# Substitutions in a nanobody against a DUF3168 protein

The target is a DUF3168 domain-containing protein from Pannonibacter phragmitetus.

Target sequence: MAYRGRGEELPGAGGGGPGRAAALDPVPVRGGRGMTGEMALRDALIARLSTDADLTLILGAGHVHDGAPRSAAHPYLTLESITSRPLAGEPDEGMEHQVVLALYSRADSRDEAVKGVMAAAAALYGSSLSLNGWHLADLRAVETSSERLRDGRSWRAALRLRAVAGPED

Starting nanobody, numbered sequentially: QVQLVESGGGLVRTGGSLRLSCAASGSTFRILATKWYRQAPGLQREWIATIYSEGSPSYASSVEGRFTGSRENEETVYLYLNNLEPEDTAVYYCEVQFWGESDPYWGQGTQVTVSS

A model of the two together, with the target as the first chain:
């Protein structure tokens, strides 16, 4: 798929401006707008998943969270973790993020939860996510899993993603 | 090298039916999903259906009940277009997504024209 954006105007200051040292592990390198790569990725993932038509049919509007509230209505999708580290051999240039998205369902079987994480993967696949101050170089679905929770009536499906991003030039 | 072939478009009268196909081959990875989109003249591309690798479909509300997607095999998906109306006139595209890859593959599009 061709990249959708037009390059008539670049966002913000040049990438890697007052960049924080990439040697600060595990502190992500900041882009030119003061936002960390982890925070930029979180914002982009939530925005894209919240507006995906297929996922919204499964979840209902407003059911994508960064940390679900106690009263979250099922089914819902939450960003459970992001683990970030500098890419080896590319100081000041790039970060690797491993993300876990989890879907919680109270349907009679794993089917709703599994379909939901498949829909999340498909929504993110090849997407031109806008990371504020960062360029997303790669985003892939790595694995899925599903399980019945200890309450015997809830299902959790997980989707692991790998993202690679660098400061925006 | 991935090859993606769309077919089945054509001219049909209101109330008619067509079957579109999307066949993808040449990848060593298994398919994650096949999505269908359409774009009418002067409008933005609209998602209309997804067929996941386990066979379950999802549909946009604009086509639910009239369009049916099914997976024929690992490589081929069909989209059955029934009770077609002039507003369904568009170029129809498939997008194929593979596990282990980061970029989707798009077909060239197949024209569907519904006459009054």
């Amino acid at each position: 798929m061709a990249y959708r954006g037009r390059g008539e105007e670049l966002p913000g200051a040049g990438g890697g401006g007052p960049g924080r040292a990439a040697a600060l592990d595990p502190v992500p390198v900041r882009g030119g707008r003061g936002m960390t790569g982890e925070m930029a990725l979180r914002d982009a993932l939530i925005a894209r998943l919240s507006t995906d038509a297929d996922l919204t049919l499964i979840l209902g509007a407003g059911h994508v969270h960064d940390g679900a509230p106690r009263s979250a209505a099922h089914p819902y999708l939450t960003l459970e973790s992001i683990t970030s580290r500098p890419l080896a051999g590319e100081p000041d240039e790039g970060m690797e993020h491993q993300v876990v998205l989890a879907l919680y369902s109270r349907a009679d079987s794993r089917d709703e939860a599994v379909k939901g994480v498949m829909a999340a993967a498909a929504a993110l696949y090849g997407s031109s996510l806008s990371l504020n101050g960062w360029h997303l170089a790669d985003l892939r679905a790595v694995e899925t899993s599903s399980e019945r929770l200890r309450d015997g009536r809830s299902w959790r499906a997980a989707l692991r993603l790998r993202a690679v991003a660098g400061p925006e030039d | 090298q991935v090859q993606l072939v769309e077919s089945g478009g054509g001219l049909v009268r209101t109330g008619g039916s067509l079957r579109l196909s999307c066949a993808a081959s040449g990848s060593t990875f298994r398919i994650l999903a096949t999505k269908w989109y359409r774009q009418a003249p002067g409008l933005q591309r609209e998602w209309i259906a997804t067929i996941y690798s386990e066979g379950s479909p999802s549909y946009a509300s604009s086509v639910e009940g009239r369009f049916t997607g099914s997976r024929e095999n690992e490589e081929t998906v069909y989209l059955y277009l029934n009770n077609l109306e002039p507003e369904d006139t568009a170029v129809y595209y498939c997008e194929v997504q593979f596990w282990g890859e980061s970029d989707p593959y798009w077909g060239q599009g197949t024209q569907v024209t519904v006459s009054s």

All structures and outcomes here are computed predictions, not measurements.

## Round 1

How does the starting nanobody respond to L32I in CDR1 with Q97I and G100P in CDR3?

Result: The combination is predicted to impair binding severely, and no reliable complex emerges. Originally, binder L32 and Q97 both rest on the target helix at A122, while G100 makes a backbone hydrogen bond to target R140. Branching or proline's stiffness could disturb either site.

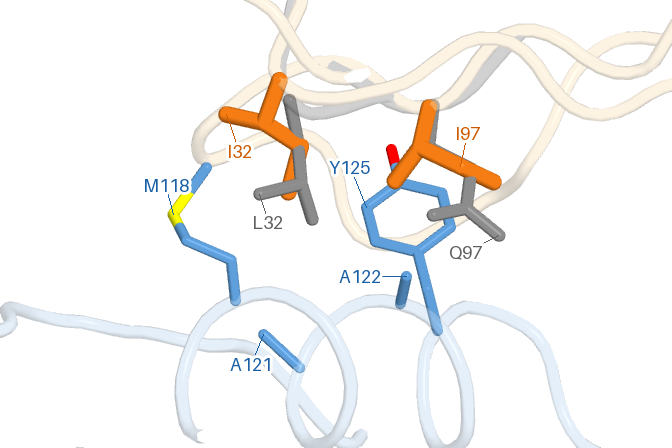
L32I and Q97I overlaid on the earlier pose near target M118, A121, A122 and Y125, with old side chains gray, new ones orange and target residues blue. Dashes in these pictures mark polar contacts in a single prediction; the text follows the consensus of the predictions, so the two can differ.

## Round 2

What does K35F in CDR1 do alone?

Result: It is computed to be highly unfavorable, leaving the pose uncertain. Binder K35 lies near the like-charged target R48, but also hydrogen-bonds to the backbone of target A122. Phenylalanine cannot make that bond and may be too wide.

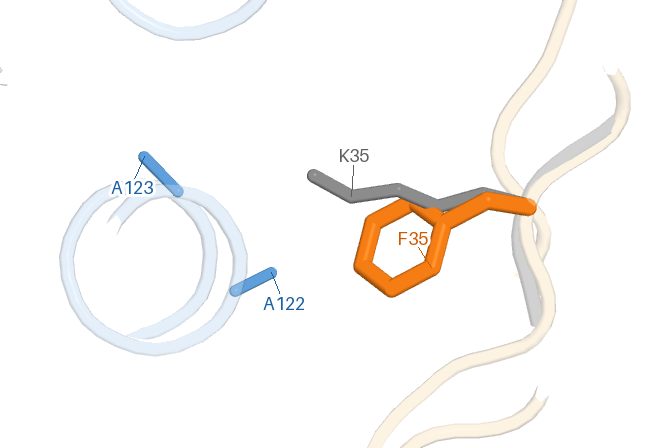
K35F overlaid on the earlier pose beside target A122 and A123.

## Round 3

What follows from L32V, S53Y, S58T and Q97Y, spanning all three CDRs?

Result: Predicted binding is greatly impaired, with no dependable pose. Binder S53 only grazes the target, but S58 hydrogen-bonds to target D54 and K115, and L32 and Q97 lie against the helix. Any of these fits could be upset.

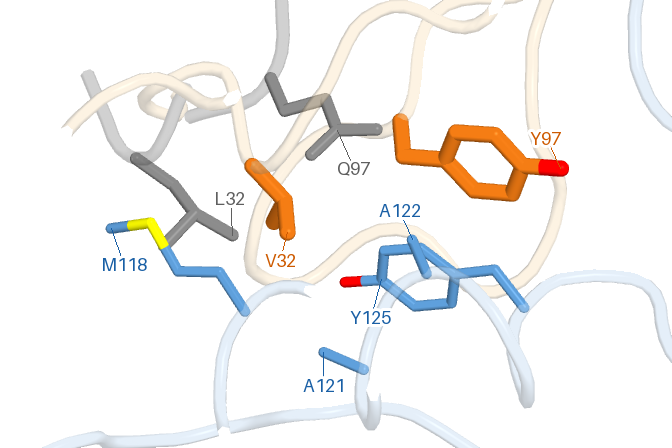
L32V and Q97Y near target M118, A121, A122 and Y125.

## Round 4

How do Y52S and S58A in CDR2 fare with E101D in CDR3?

Result: The set is computed to be very unfavorable, and its placement is unresolved. Binder Y52 covers target K115, M118 and A119 and, like S58, hydrogen-bonds to target D54. Losing both the ring and the serine hydroxyl plausibly undermines this patch.

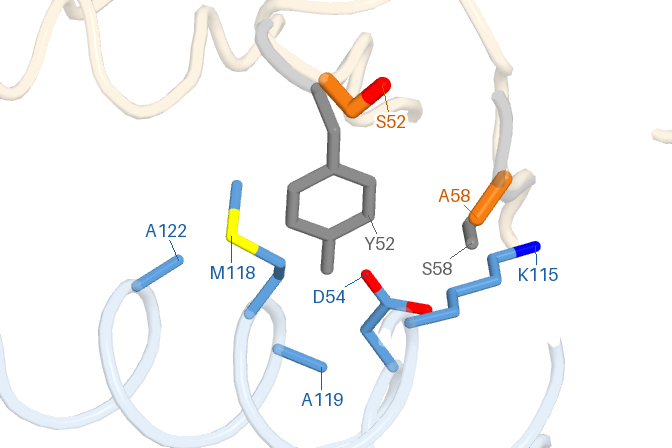
Y52S and S58A overlaid on the earlier pose near target D54, K115 and M118.

## Round 5

What happens when Y52K joins E95Y, Q97L and E101L in CDR3?

Result: These substitutions are predicted to impair binding sharply, giving no trustworthy pose. Lysine would put a positive charge beside target K115, and leucine cannot reproduce the hydrogen bond from binder Q97 to target A122. Their effects cannot be separated.

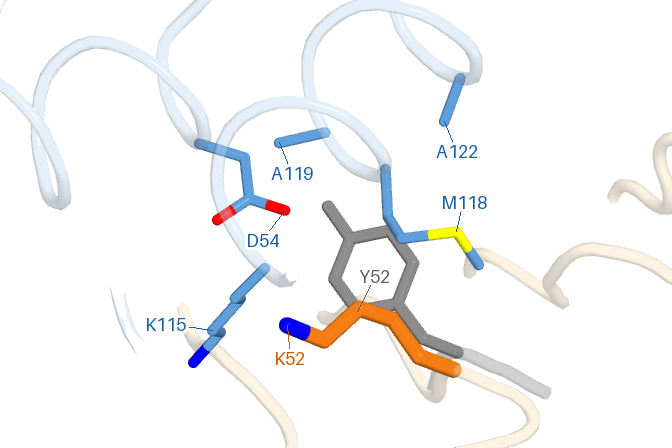
Y52K overlaid on the earlier pose near target D54, K115 and M118.

## Round 6

What about Y52R and Y59R in CDR2 with S102Q and D103A in CDR3?

Result: The computed effect is strongly unfavorable, without a credible complex. Binder Y52 again loses its ring, which may matter, but the hydrogen bond from S102 to target D138 is also at risk.

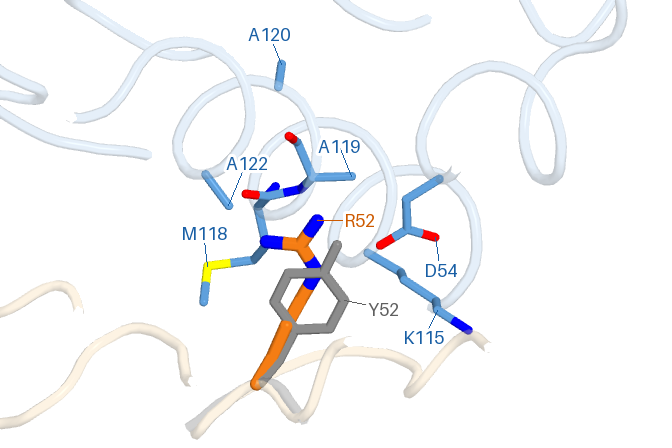
Y52R overlaid on the earlier pose near target D54, K115 and M118.

## Round 7

How does the nanobody take A33L in CDR1 with G100Y and P104T in CDR3?

Result: A large impairment of binding is predicted, and the pose is unreliable. Binder A33 skims target A122, G100 bonds to target R140, and P104 lies on target Y125. Added bulk or altered loop geometry could be responsible.

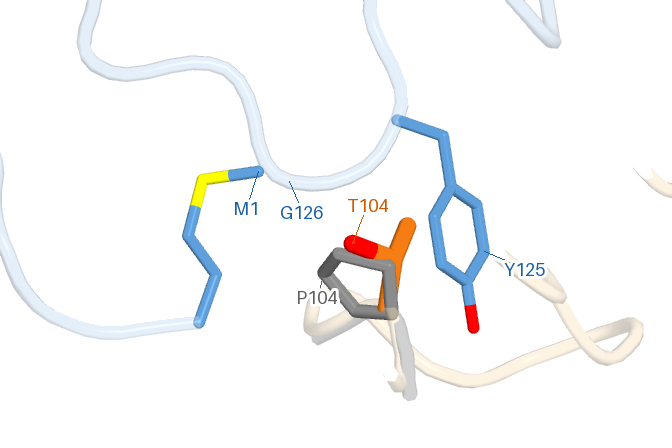
P104T overlaid on the earlier pose near target Y125 and G126.

## Round 8

What is the effect of L32M, E54I, S58R and F98G across the CDRs?

Result: They are computed to be deeply unfavorable, with no convincing pose. Arginine would replace the small binder S58 beside positive target K115. Glycine might also loosen the backbone where binder F98 bonds to target Y125.

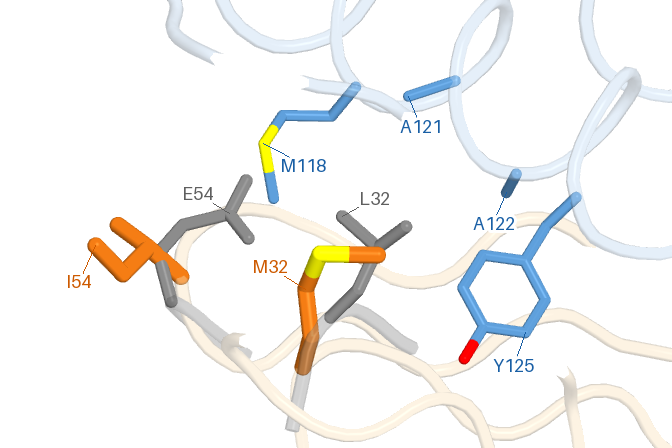
L32M and E54I overlaid on the earlier pose near target M118, A121 and A122.

## Round 9

What does E101D do by itself?

Result: It is predicted to improve binding, and the variant becomes the current lead. Binder residue 101 trades a backbone hydrogen bond to target Y125 for a salt bridge with target R4, while S102 and D103 lose backbone bonds to target G126 and Y125. The shorter acid may suit a rearranged loop. Round 4's loss therefore probably involves its CDR2 substitutions.

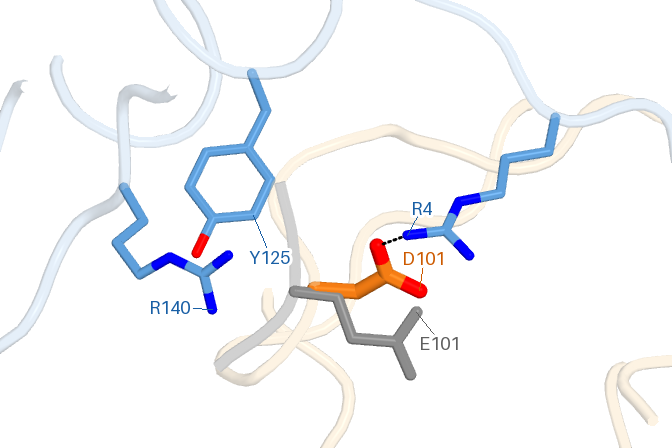
E101D with target R4, Y125 and R140.

## Round 10

How does the current lead respond to G55A in CDR2 with Q97F, S102Y and P104A in CDR3?

Result: The combination is computed to be highly favorable and becomes the current lead. Binder F97 gives up glutamine's hydrogen bond but still packs on target A122 and Y125. Y102 exchanges a bond to target D138 for packing on R6, Y125 and L139. A55 reaches target K115, while A104 makes only light contact.

Elsewhere, binder K35 swaps its bond to target A122 for a salt bridge with D52, and W99 reaches target T144. Broader nonpolar coverage may explain the gain, though no substitution is isolated.

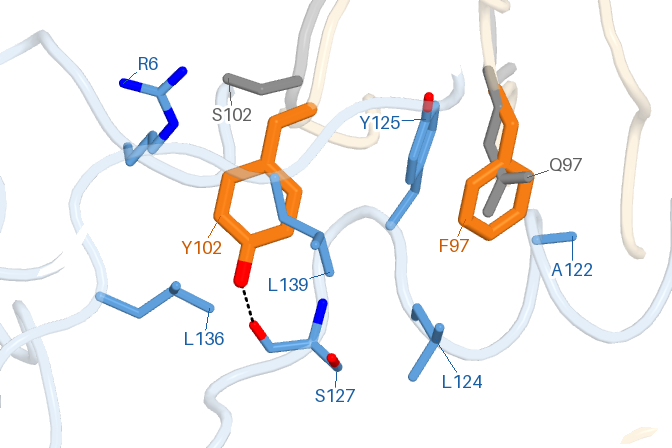
S102Y and Q97F near target R6, A122, Y125 and L139.

## Round 11

What comes of E54D in CDR2 with F97Y and D103N in CDR3?

Result: Binding is predicted to be badly impaired, and no reliable pose remains. The substitutions shorten binder E54, which rests on target M118, add a hydroxyl to the ring against target A122 and Y125, and remove the charge pairing binder D103 with target R4 and R6.

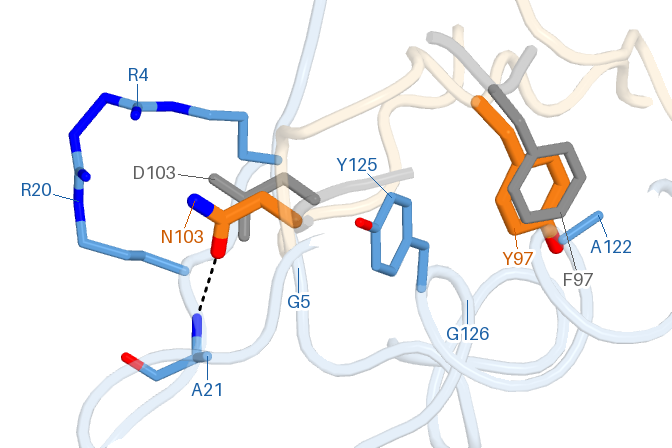
F97Y and D103N near target R4, A122 and Y125.

## Round 12

How do F29S in CDR1 and F98Y and D103P in CDR3 fare?

Result: Together they are computed to be favorable, and all enter the current lead. Binder position 29 makes no lasting contact, and 98 only brushes target Y125 with either ring. P103 gives up the salt bridges to target R4 and R6, while binder A104 gains a backbone bond with target Y125. Proline may help set the loop's shape. Those salt bridges appear dispensable, so their loss alone is unlikely to explain round 11.

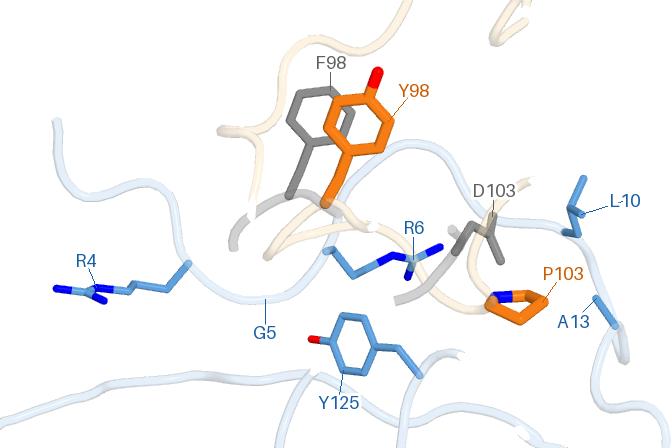
D103P and F98Y near target R4, R6 and Y125.

## Round 13

What follows from R30S and S56G with the CDR3 substitutions W99L and Y102S?

Result: They are predicted to impair binding greatly. Binder W99 spans target M118, A121, A141 and T144, whereas leucine packs only on A141. Serine at 102 bonds to target D138 but loses tyrosine's packing. G56 keeps only its backbone bond to target K115, and position 30 stays out of contact. The pose shifts, plausibly because smaller side chains cannot bridge helix and strand.

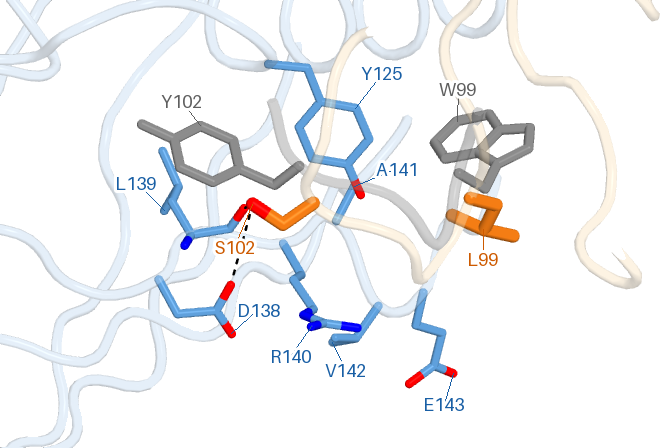
Y102S and W99L near target Y125, D138, L139 and A141.

## Round 14

What do L32Y, Y59N and W99T, one in each CDR, do?

Result: The computed outcome is very unfavorable. Binder Y32 leaves target M118, reaches Y125 and bonds to the A122 backbone, while position 59 still only skims target L57. T99 holds no lasting contact, and the nanobody moves. The missing tryptophan is a likely contributor.

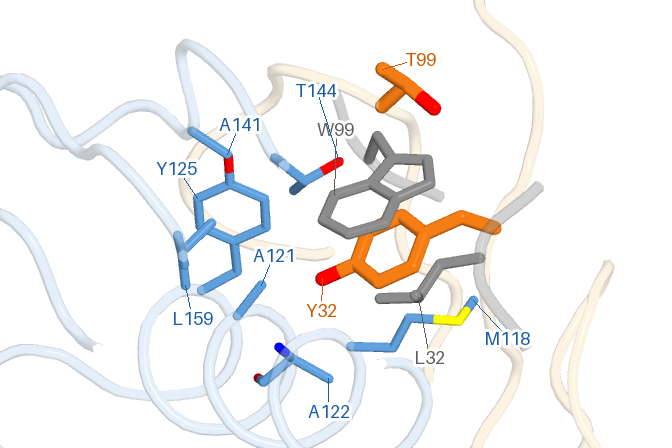
L32Y and W99T near target M118, A122, Y125 and A141.

## Round 15

What happens when W99L and Y102S are paired with the reversion S29F?

Result: Predicted binding is again heavily impaired. Binder F29 stays clear of the target, L99 packs only on target A141 and V142, and S102 on R140. In the altered pose, binder K35 loses its salt bridge and L32 leaves target A122. With round 13, this implicates the shared pair without separating its members.

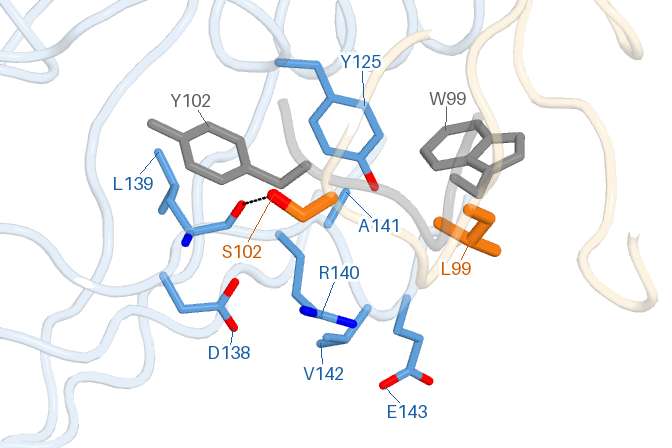
Y102S and W99L near target R140, A141 and V142.

## Round 16

What does S58H in CDR2 do alone?

Result: It is computed to be unfavorable. Histidine keeps the hydrogen bond to target D54 and adds packing on D54, L57 and I58, but loses the bond to K115 as the pose shifts. Serine's small hydroxyl seems better suited to linking the two target residues.

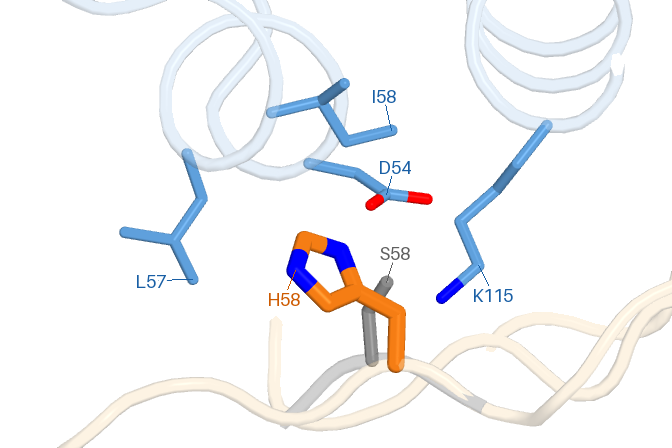
S58H with target D54, L57, I58 and K115.

## Round 17

And S56P, in the same loop?

Result: It is predicted to be roughly neutral and is not carried forward. Proline retains the backbone bond to target K115 but loses the side-chain bond. The pose adjusts, and binder Y102 reaches target L136. The serine hydroxyl appears dispensable.

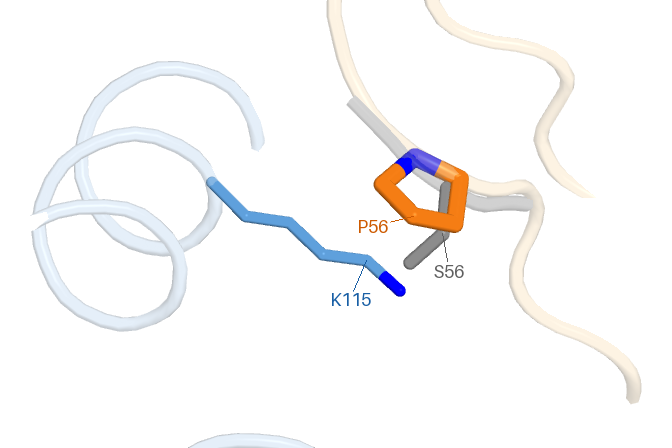
S56P beside target K115.

## Round 18

What is the effect of F97G in CDR3?

Result: It is predicted to impair binding. Packing on target A122, Y125 and G126 gives way to a backbone bond to Y125. The nanobody repositions and gains other hydrogen bonds, but binder K35 loses its salt bridge and W99 loses target A121 and Y125. The ring probably supports the surrounding interface.

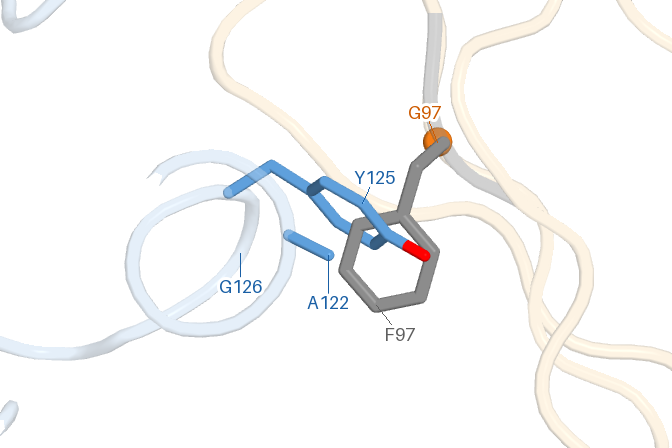
F97G with target A122, Y125 and G126.

## What this target wants from a binder

The best design comes from round 12 and carries F29S, G55A, Q97F, F98Y, E101D, S102Y, D103P and P104A. It has a confidently modelled interface and is predicted to bind far better than the start.

Final nanobody: QVQLVESGGGLVRTGGSLRLSCAASGSTSRILATKWYRQAPGLQREWIATIYSEASPSYASSVEGRFTGSRENEETVYLYLNNLEPEDTAVYYCEVFYWGDYPAYWGQGTQVTVSS

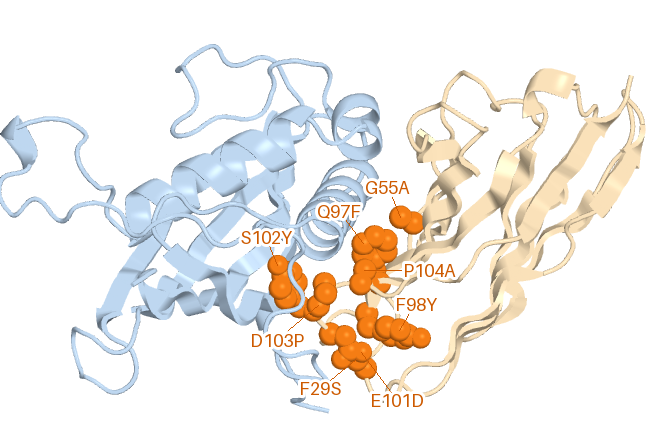
The final complex, with the target pale blue, the binder pale orange and side chains that differ from the start as orange spheres.

The predictions favor aromatic CDR3 side chains over the target's helix and neighboring strand: F97 on A122 and Y125, W99 reaching from M118 to T144, and Y102 on Y125, D138 and L139. Only F97 is tested alone. Binder L32 and framework W47 add nonpolar packing, though W47 is never varied.

At the polar patch, the predictions favor a small hydroxyl at binder 58 between target D54 and K115, with binder Y52 alongside and K35 pairing with target D52. Aspartate is preferred to glutamate at binder 101, although its salt bridge is not a steady feature of the final model. Position 56 tolerates proline, and 103 needs no charge.

The predictions argue against phenylalanine at 35, histidine at 58 and glycine at 97. Replacing binder L32, Y52 or G100, or shrinking W99 and Y102, also looks risky, though that evidence comes only from combined substitutions.